Nanobody variants against a tropinone reductase-like protein

The target was a rosid plant protein of the tropinone reductase-like At1g07440 family, and the sequence used may represent just one domain of it.

Target sequence: MTALVTGGTRRIGHAIVEELTGFGARVHTCARNEHDLNKCLEKWNASGFEVTGSVCDVSVPHQREVLMQSVSSLFHGKLNILVSCCSRSNIDK

Starting nanobody (VHH) sequence: QLQLVESGGGLVQAGGSMRLSCAASRNIDNYDMGWHRQAPGKQRELVAKIYDGGTDYADSVKGRFTISRDNTKNTVYLQMNSLKVEDTAVYYCAAVYSKYRIYYWGQGTQVTVSS

Predicted complex (target, then binder):
Amino acid sequence: MTALVTGGTRRIGHAIVEELTGFGARVHTCARNEHDLNKCLEKWNASGFEVTGSVCDVSVPHQREVLMQSVSSLFHGKLNILVSCCSRSNIDK
Amino acid sequence: QLQLVESGGGLVQAGGSMRLSCAASRNIDNYDMGWHRQAPGKQRELVAKIYDGGTDYADSVKGRFTISRDNTKNTVYLQMNSLKVEDTAVYYCAAVYSKYRIYYWGQGTQVTVSS
């Protein structure tokens, strides 16, 4: 089971990442802030959760394209779950 | 795929010094490197990391520990000075691939500080 969680450094997204990894999912997440992303990934990986991540502003179409290409490469084209947690604009459309 | 092997751990007297080494099986230019430690019954915690923008240290080791890297030898070092009993832990080398933030871990080396 594979998952992408956008906005995984925020409170709700953070909890969803942890819940999905607890069920044995491979999780990739993203955030706009590199420092916040790296801090979360560091703690997750130190705790034994295998979470990967990339910096991405999902409101920017080209960055979303790069994100989806990265996820496809990481998961060999098999993304089962997509969770969008960081929309304040048209990003959820 | 990236393999990390720590060495240099052992028994040391409080106030003493020790240098840990971490040898990587591949070129480490594209990796942020770091050291974590895990004391008995505690969670693994960051000790030091080194990246293109500099270095960061846990507050508990600032001024006593120094991380460095030699990319020509694919090796990362942790110089530990003024050691305290509280520094007793298994020390793990970590490599983080910058593109996807994939973590690779060594098997650890024991550091024991006696009073």

The site had three parts on the target: a helical face carrying Glu34, Leu37, Asn38, Leu41, Glu42, Asn45 and Ala46, strand residues including Thr52 and Gly53, and a second helical patch with Ser70, Ser73 and Leu74. Numbering runs sequentially along each chain and follows no antibody scheme. All structures were computed, so every effect on binding is a prediction rather than a measurement.

In the starting binder, CDR3 residues Tyr100, Arg101, Ile102 and Tyr103 spanned this site. Lys49 of CDR2 and the framework residues Leu46 and Trp105 met the helical face. This design was the first reference, meaning the best design so far, on which a variant was built and against which it was judged.

Following R101Y+Y103V, the complex showed greatly impaired predicted binding. The binder's Arg101 had hydrogen-bonded to target Asn38 and rested against Leu41 and Gly53, while Tyr103 had covered Leu41, Glu42 and Asn45 and bonded to the Glu42 backbone. The variant could not be placed reliably on the target, and neither edit could be blamed alone.

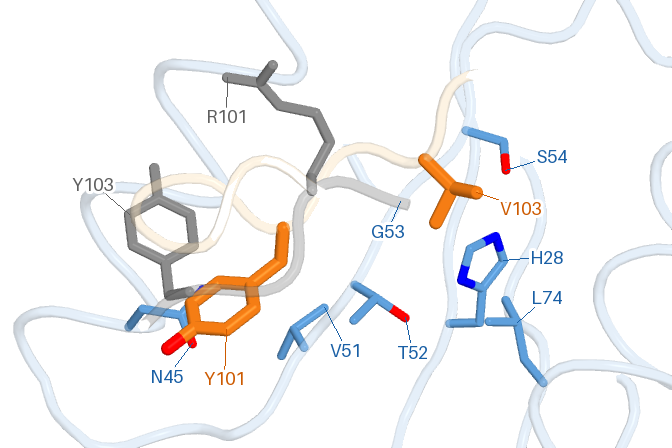
R101Y+Y103V near target Asn45, Thr52 and Gly53, with old side chains in gray, new ones in orange and target residues in blue. The close-ups each come from a single predicted structure, whose polar contacts are dashed; the text goes by what most predictions agree on, which may be fewer bonds.

A change was made to the binder's CDR2, Y51R, and the predicted outcome for binding was an improvement. Tyrosine had made no lasting contact, and arginine only grazed target Asn38, which explains little. Extra positive charge may have suited a helix bearing Glu34 and Glu42. Y51R was carried forward.

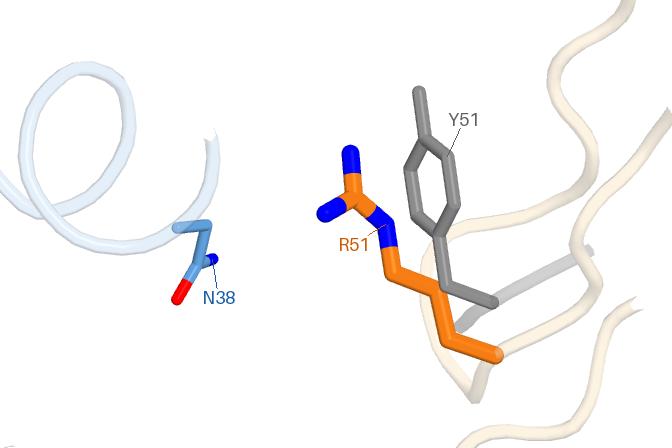
Y51R beside target Asn38.

In terms of binding the target, R101Y+Y103F was predicted to make the binder far inferior to the reference. In that updated reference, binder Arg101 formed a salt bridge with target Glu34, bonded to Asn38 and lay along Leu37 and Leu41. Tyrosine could not supply that charge, phenylalanine lacked the hydroxyl of Tyr103, and no dependable bound arrangement emerged.

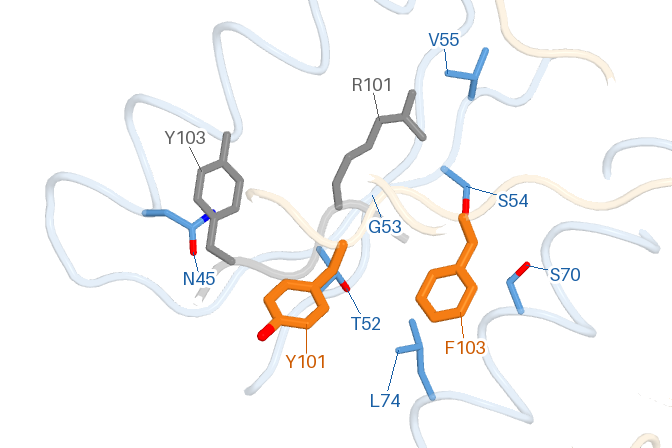
R101Y+Y103F with target Asn45, Thr52, Gly53 and Leu74.

Following I102L+Y103M, modelled binding was severely impaired. Binder Ile102 had leaned on target Thr52, and Tyr103 on the helical face. The edits kept hydrophobic character but moved a branch point and replaced a flat ring with a flexible chain. Shape may therefore have mattered, although the variant's position was too uncertain to reveal new contacts.

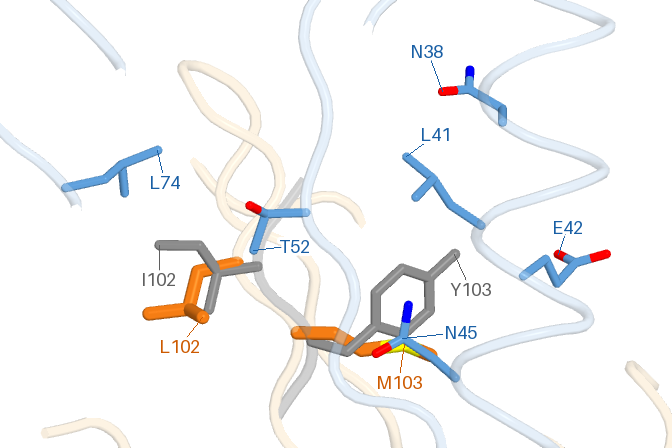
I102L+Y103M laid onto the earlier design's pose, with target Leu41, Glu42, Asn45 and Thr52.

The binder received Y100I, and the computed outcome was a decline in binding. Its Tyr100 had touched target Ser70 and Leu74 and made a backbone-to-backbone hydrogen bond with Gly53. Isoleucine kept only Ser70, while binder Arg101 took up a backbone bond to Gly53 and lost Leu37. The shorter, branched side chain probably filled the patch less well and shifted the loop.

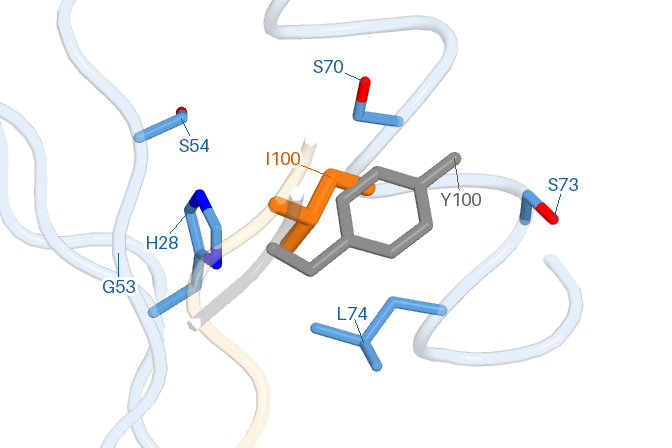
Y100I with target Gly53, Ser70 and Leu74.

For binding the target, R101S+Y103N was expected to leave the binder far below the reference. Two small polar residues replaced the long side chains that had covered the target helix from Glu34 to Asn45, and the model found no convincing fit. Lost reach, charge and packing surface were all plausible causes.

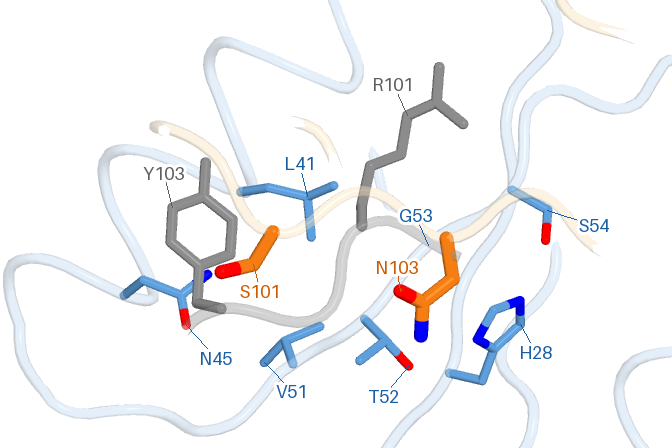
R101S+Y103N with target Leu41, Asn45 and Gly53.

Following Y100R, the complex showed sharply impaired predicted binding. With no trustworthy placement, the former contacts with target Gly53, Ser70 and Leu74 could not be traced. Arginine is large, but its charged tip was probably a poor substitute for a ring on this uncharged patch.

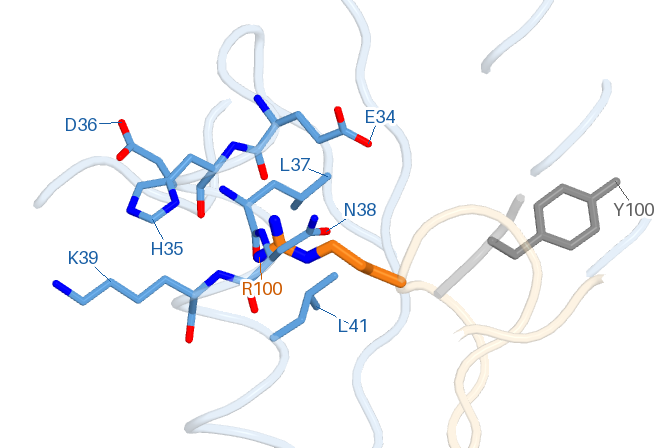
Y100R laid onto the earlier design's pose, with target Glu34, Leu37, Asn38 and Leu41.

A double change, K49L+I102L, brought a decline in predicted binding. Binder Lys49 had formed a salt bridge with target Glu42, whereas Leu49 had no stable partner. Leu102 preserved the contact with target Thr52, and binder Tyr100 gained a hydrogen bond to Ser73. The lost salt bridge was the likelier cause, though neither edit was tested alone.

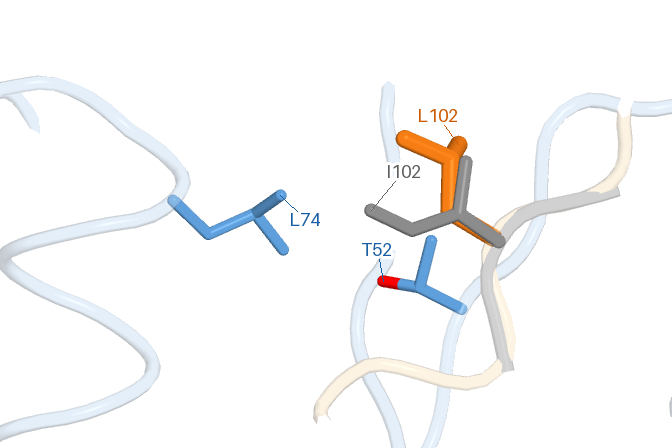
I102L with target Thr52 and Leu74.

In terms of modelled binding, Y103F made the binder inferior to the reference. The ring still lay against target Leu41, Glu42 and Asn45, but the hydrogen bond to the Glu42 backbone disappeared, suggesting that the hydroxyl was useful. The loss was smaller than with R101Y+Y103F, which implied that R101Y had carried its own cost.

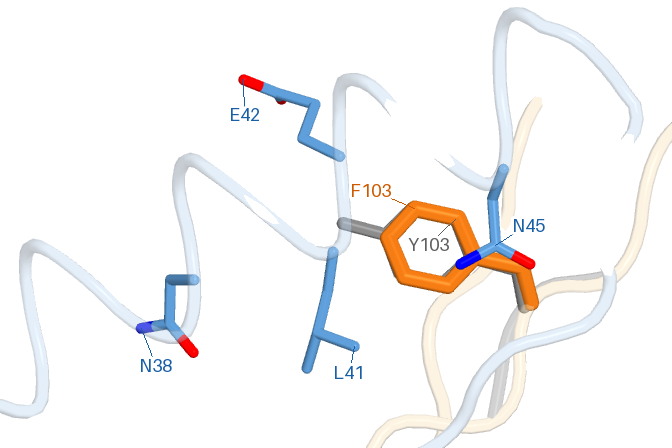
Y103F with target Leu41, Glu42 and Asn45.

Following Y103T, computed binding was heavily impaired, and the binder had no well-defined position. Threonine has a hydroxyl but was probably too short to cover target Leu41, Glu42 and Asn45. Set beside phenylalanine, it suggested that the ring was the more important part of Tyr103.

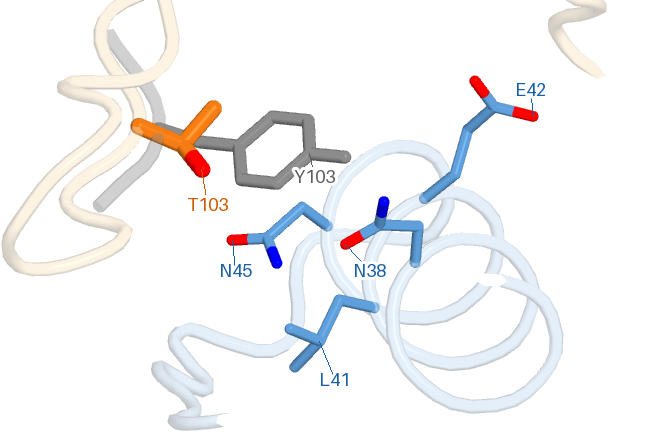
Y103T laid onto the earlier design's pose, with target Leu41, Glu42 and Asn45.

The edit Y100D was made, and the predicted outcome was a steep decline in binding. Aspartate retained the backbone bond to target Gly53 but gave up Ser70 and Leu74, and binder Arg101 lost Leu37. The backbone bond was evidently not enough. Both charged replacements at position 100 fared worse than isoleucine, consistent with a need for nonpolar bulk.

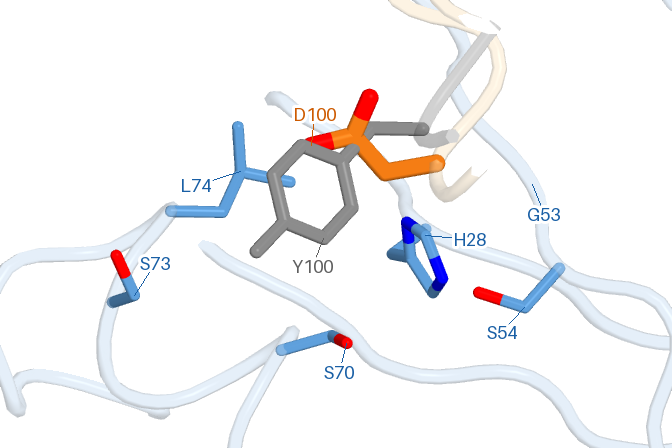
Y100D with target Gly53, Ser70 and Leu74.

As for binding the target, R101Q was predicted to make the binder much weaker than the reference. No reliable complex was obtained. Glutamine can form hydrogen bonds, but it is neutral and shorter than arginine, so losing the salt bridge to target Glu34 was a reasonable explanation.

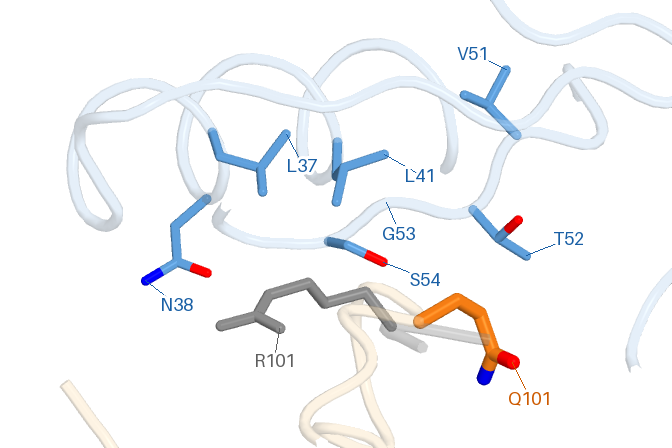
R101Q with target Leu37, Asn38 and Leu41.

Following Y100F+Y103R, the complex showed much poorer predicted binding, and its geometry was unresolved. Position 100 kept a ring, while position 103 traded the ring over target Leu41 for a charged chain. Earlier variants made Y103R the stronger suspect, but the effect of Y100F alone remained unknown.

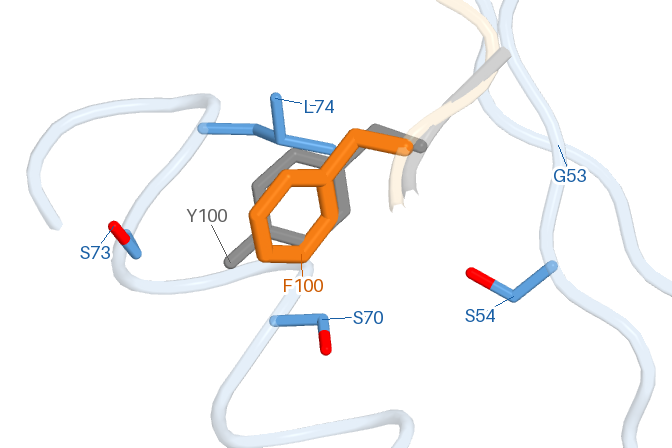
Y100F laid onto the earlier design's pose, with target Gly53, Ser70 and Leu74.

Two changes were made in CDR3, S98R+R101K, and the computed outcome was improved binding. Lys101 kept the salt bridge to target Glu34, the hydrogen bond to Asn38 and the packing against Leu37 and Leu41, and it added Gly53. Binder position 98 had no persistent contact before or after. Either the slimmer lysine or the added charge of Arg98 could have helped, and both entered the reference.

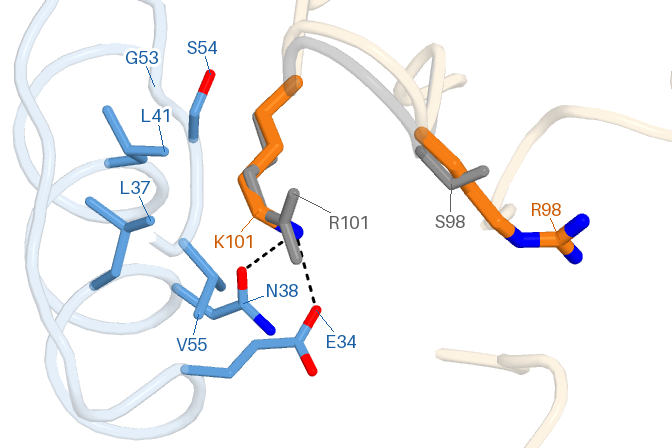
S98R+R101K with target Glu34, Leu37, Asn38, Leu41 and Gly53.

In predicted binding, K101Y+Y103F left the binder far inferior to the new reference. The edits removed the charge paired with target Glu34 and the hydroxyl near the Glu42 backbone. As before, this combination of tyrosine and phenylalanine gave no credible placement.

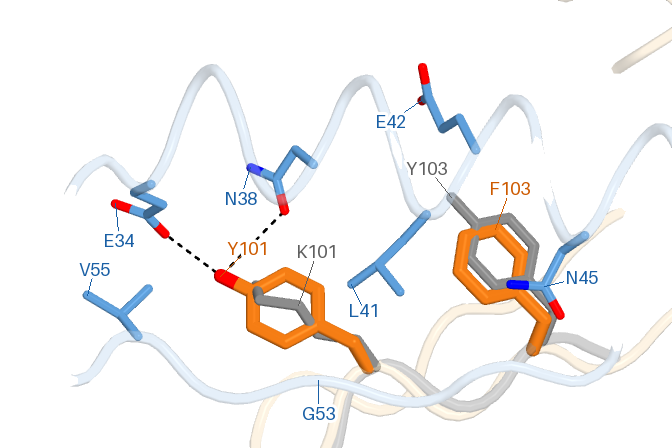
K101Y+Y103F with target Glu34, Asn38, Leu41 and Glu42.

Following R51Y+K101N, modelled binding was drastically impaired, with no settled orientation. Binder Arg51 had no consistent contact in this reference, whereas Lys101 engaged target Glu34, Leu37, Asn38, Leu41 and Gly53. Short, neutral asparagine probably did most of the damage, though undoing Y51R may have added to it.

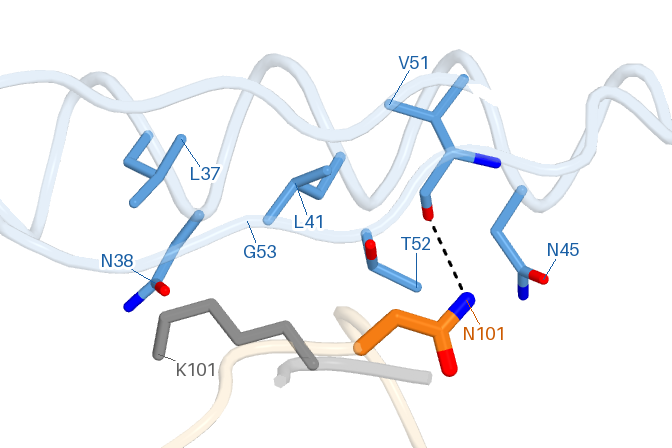
K101N with target Leu37, Asn38, Leu41 and Gly53.

Two changes were made in CDR2, K49R+G54R, and the predicted outcome was an improvement in binding. Arg49 maintained the salt bridge with target Glu42, and binder Arg51 now rested against Asn38. Like the glycine before it, Arg54 made no lasting contact. Added positive charge or a better-seated loop might explain the gain, but the edits were not separated. Both were kept.

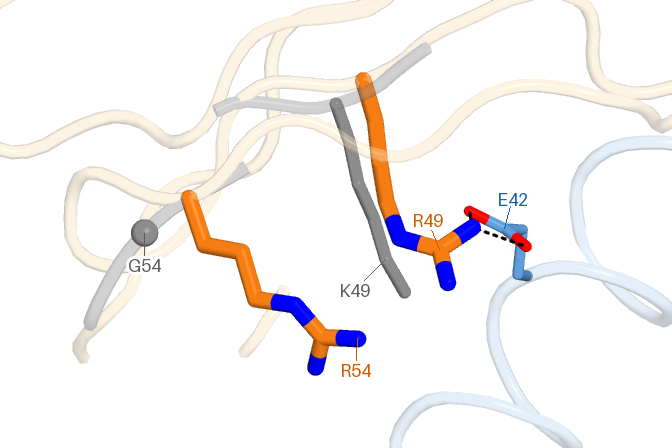
K49R+G54R with target Glu42.

The best design overall thus carried K49R+Y51R+G54R+S98R+R101K. Its predicted binding ranked far above that of the starting design, and its interface was modelled with confidence.

Final sequence: QLQLVESGGGLVQAGGSMRLSCAASRNIDNYDMGWHRQAPGKQRELVARIRDGRTDYADSVKGRFTISRDNTKNTVYLQMNSLKVEDTAVYYCAAVYRKYKIYYWGQGTQVTVSS

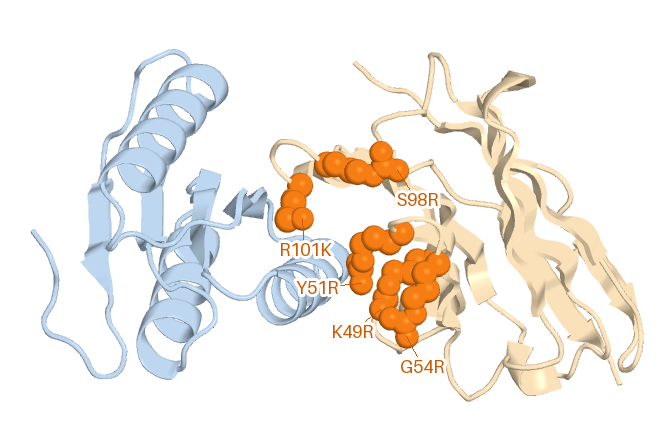
The whole final complex, with the target in pale blue, the binder in pale orange and side chains that differ from the start as orange spheres.

Taken together, the predictions favored an interface carried by binder positions 100 to 103. Position 100 did best with tyrosine against target Ser70 and Leu74, its backbone bonded to Gly53. Position 101 called for a long, positive side chain, lysine or arginine, able to cross Leu37 and Leu41 and reach Asn38 and Glu34. Ile102 supplied packing against Thr52. Position 103 favored an aromatic ring over Leu41, Glu42 and Asn45, preferably tyrosine, although its hydrogen bond to Glu42 was absent from the final model.

Around this core, the predictions favored a positive residue at binder position 49 opposite target Glu42, and arginine at 51 near Asn38. Arginines at 54 and 98 accompanied gains without being shown to cause them. Framework residues Arg44, Leu46 and Trp105, never varied, completed the contact around target Glu42, Asn45 and Ala46. The predictions argued against charge at position 100, neutral residues at 101 and probably 49, and loss of the ring at 103.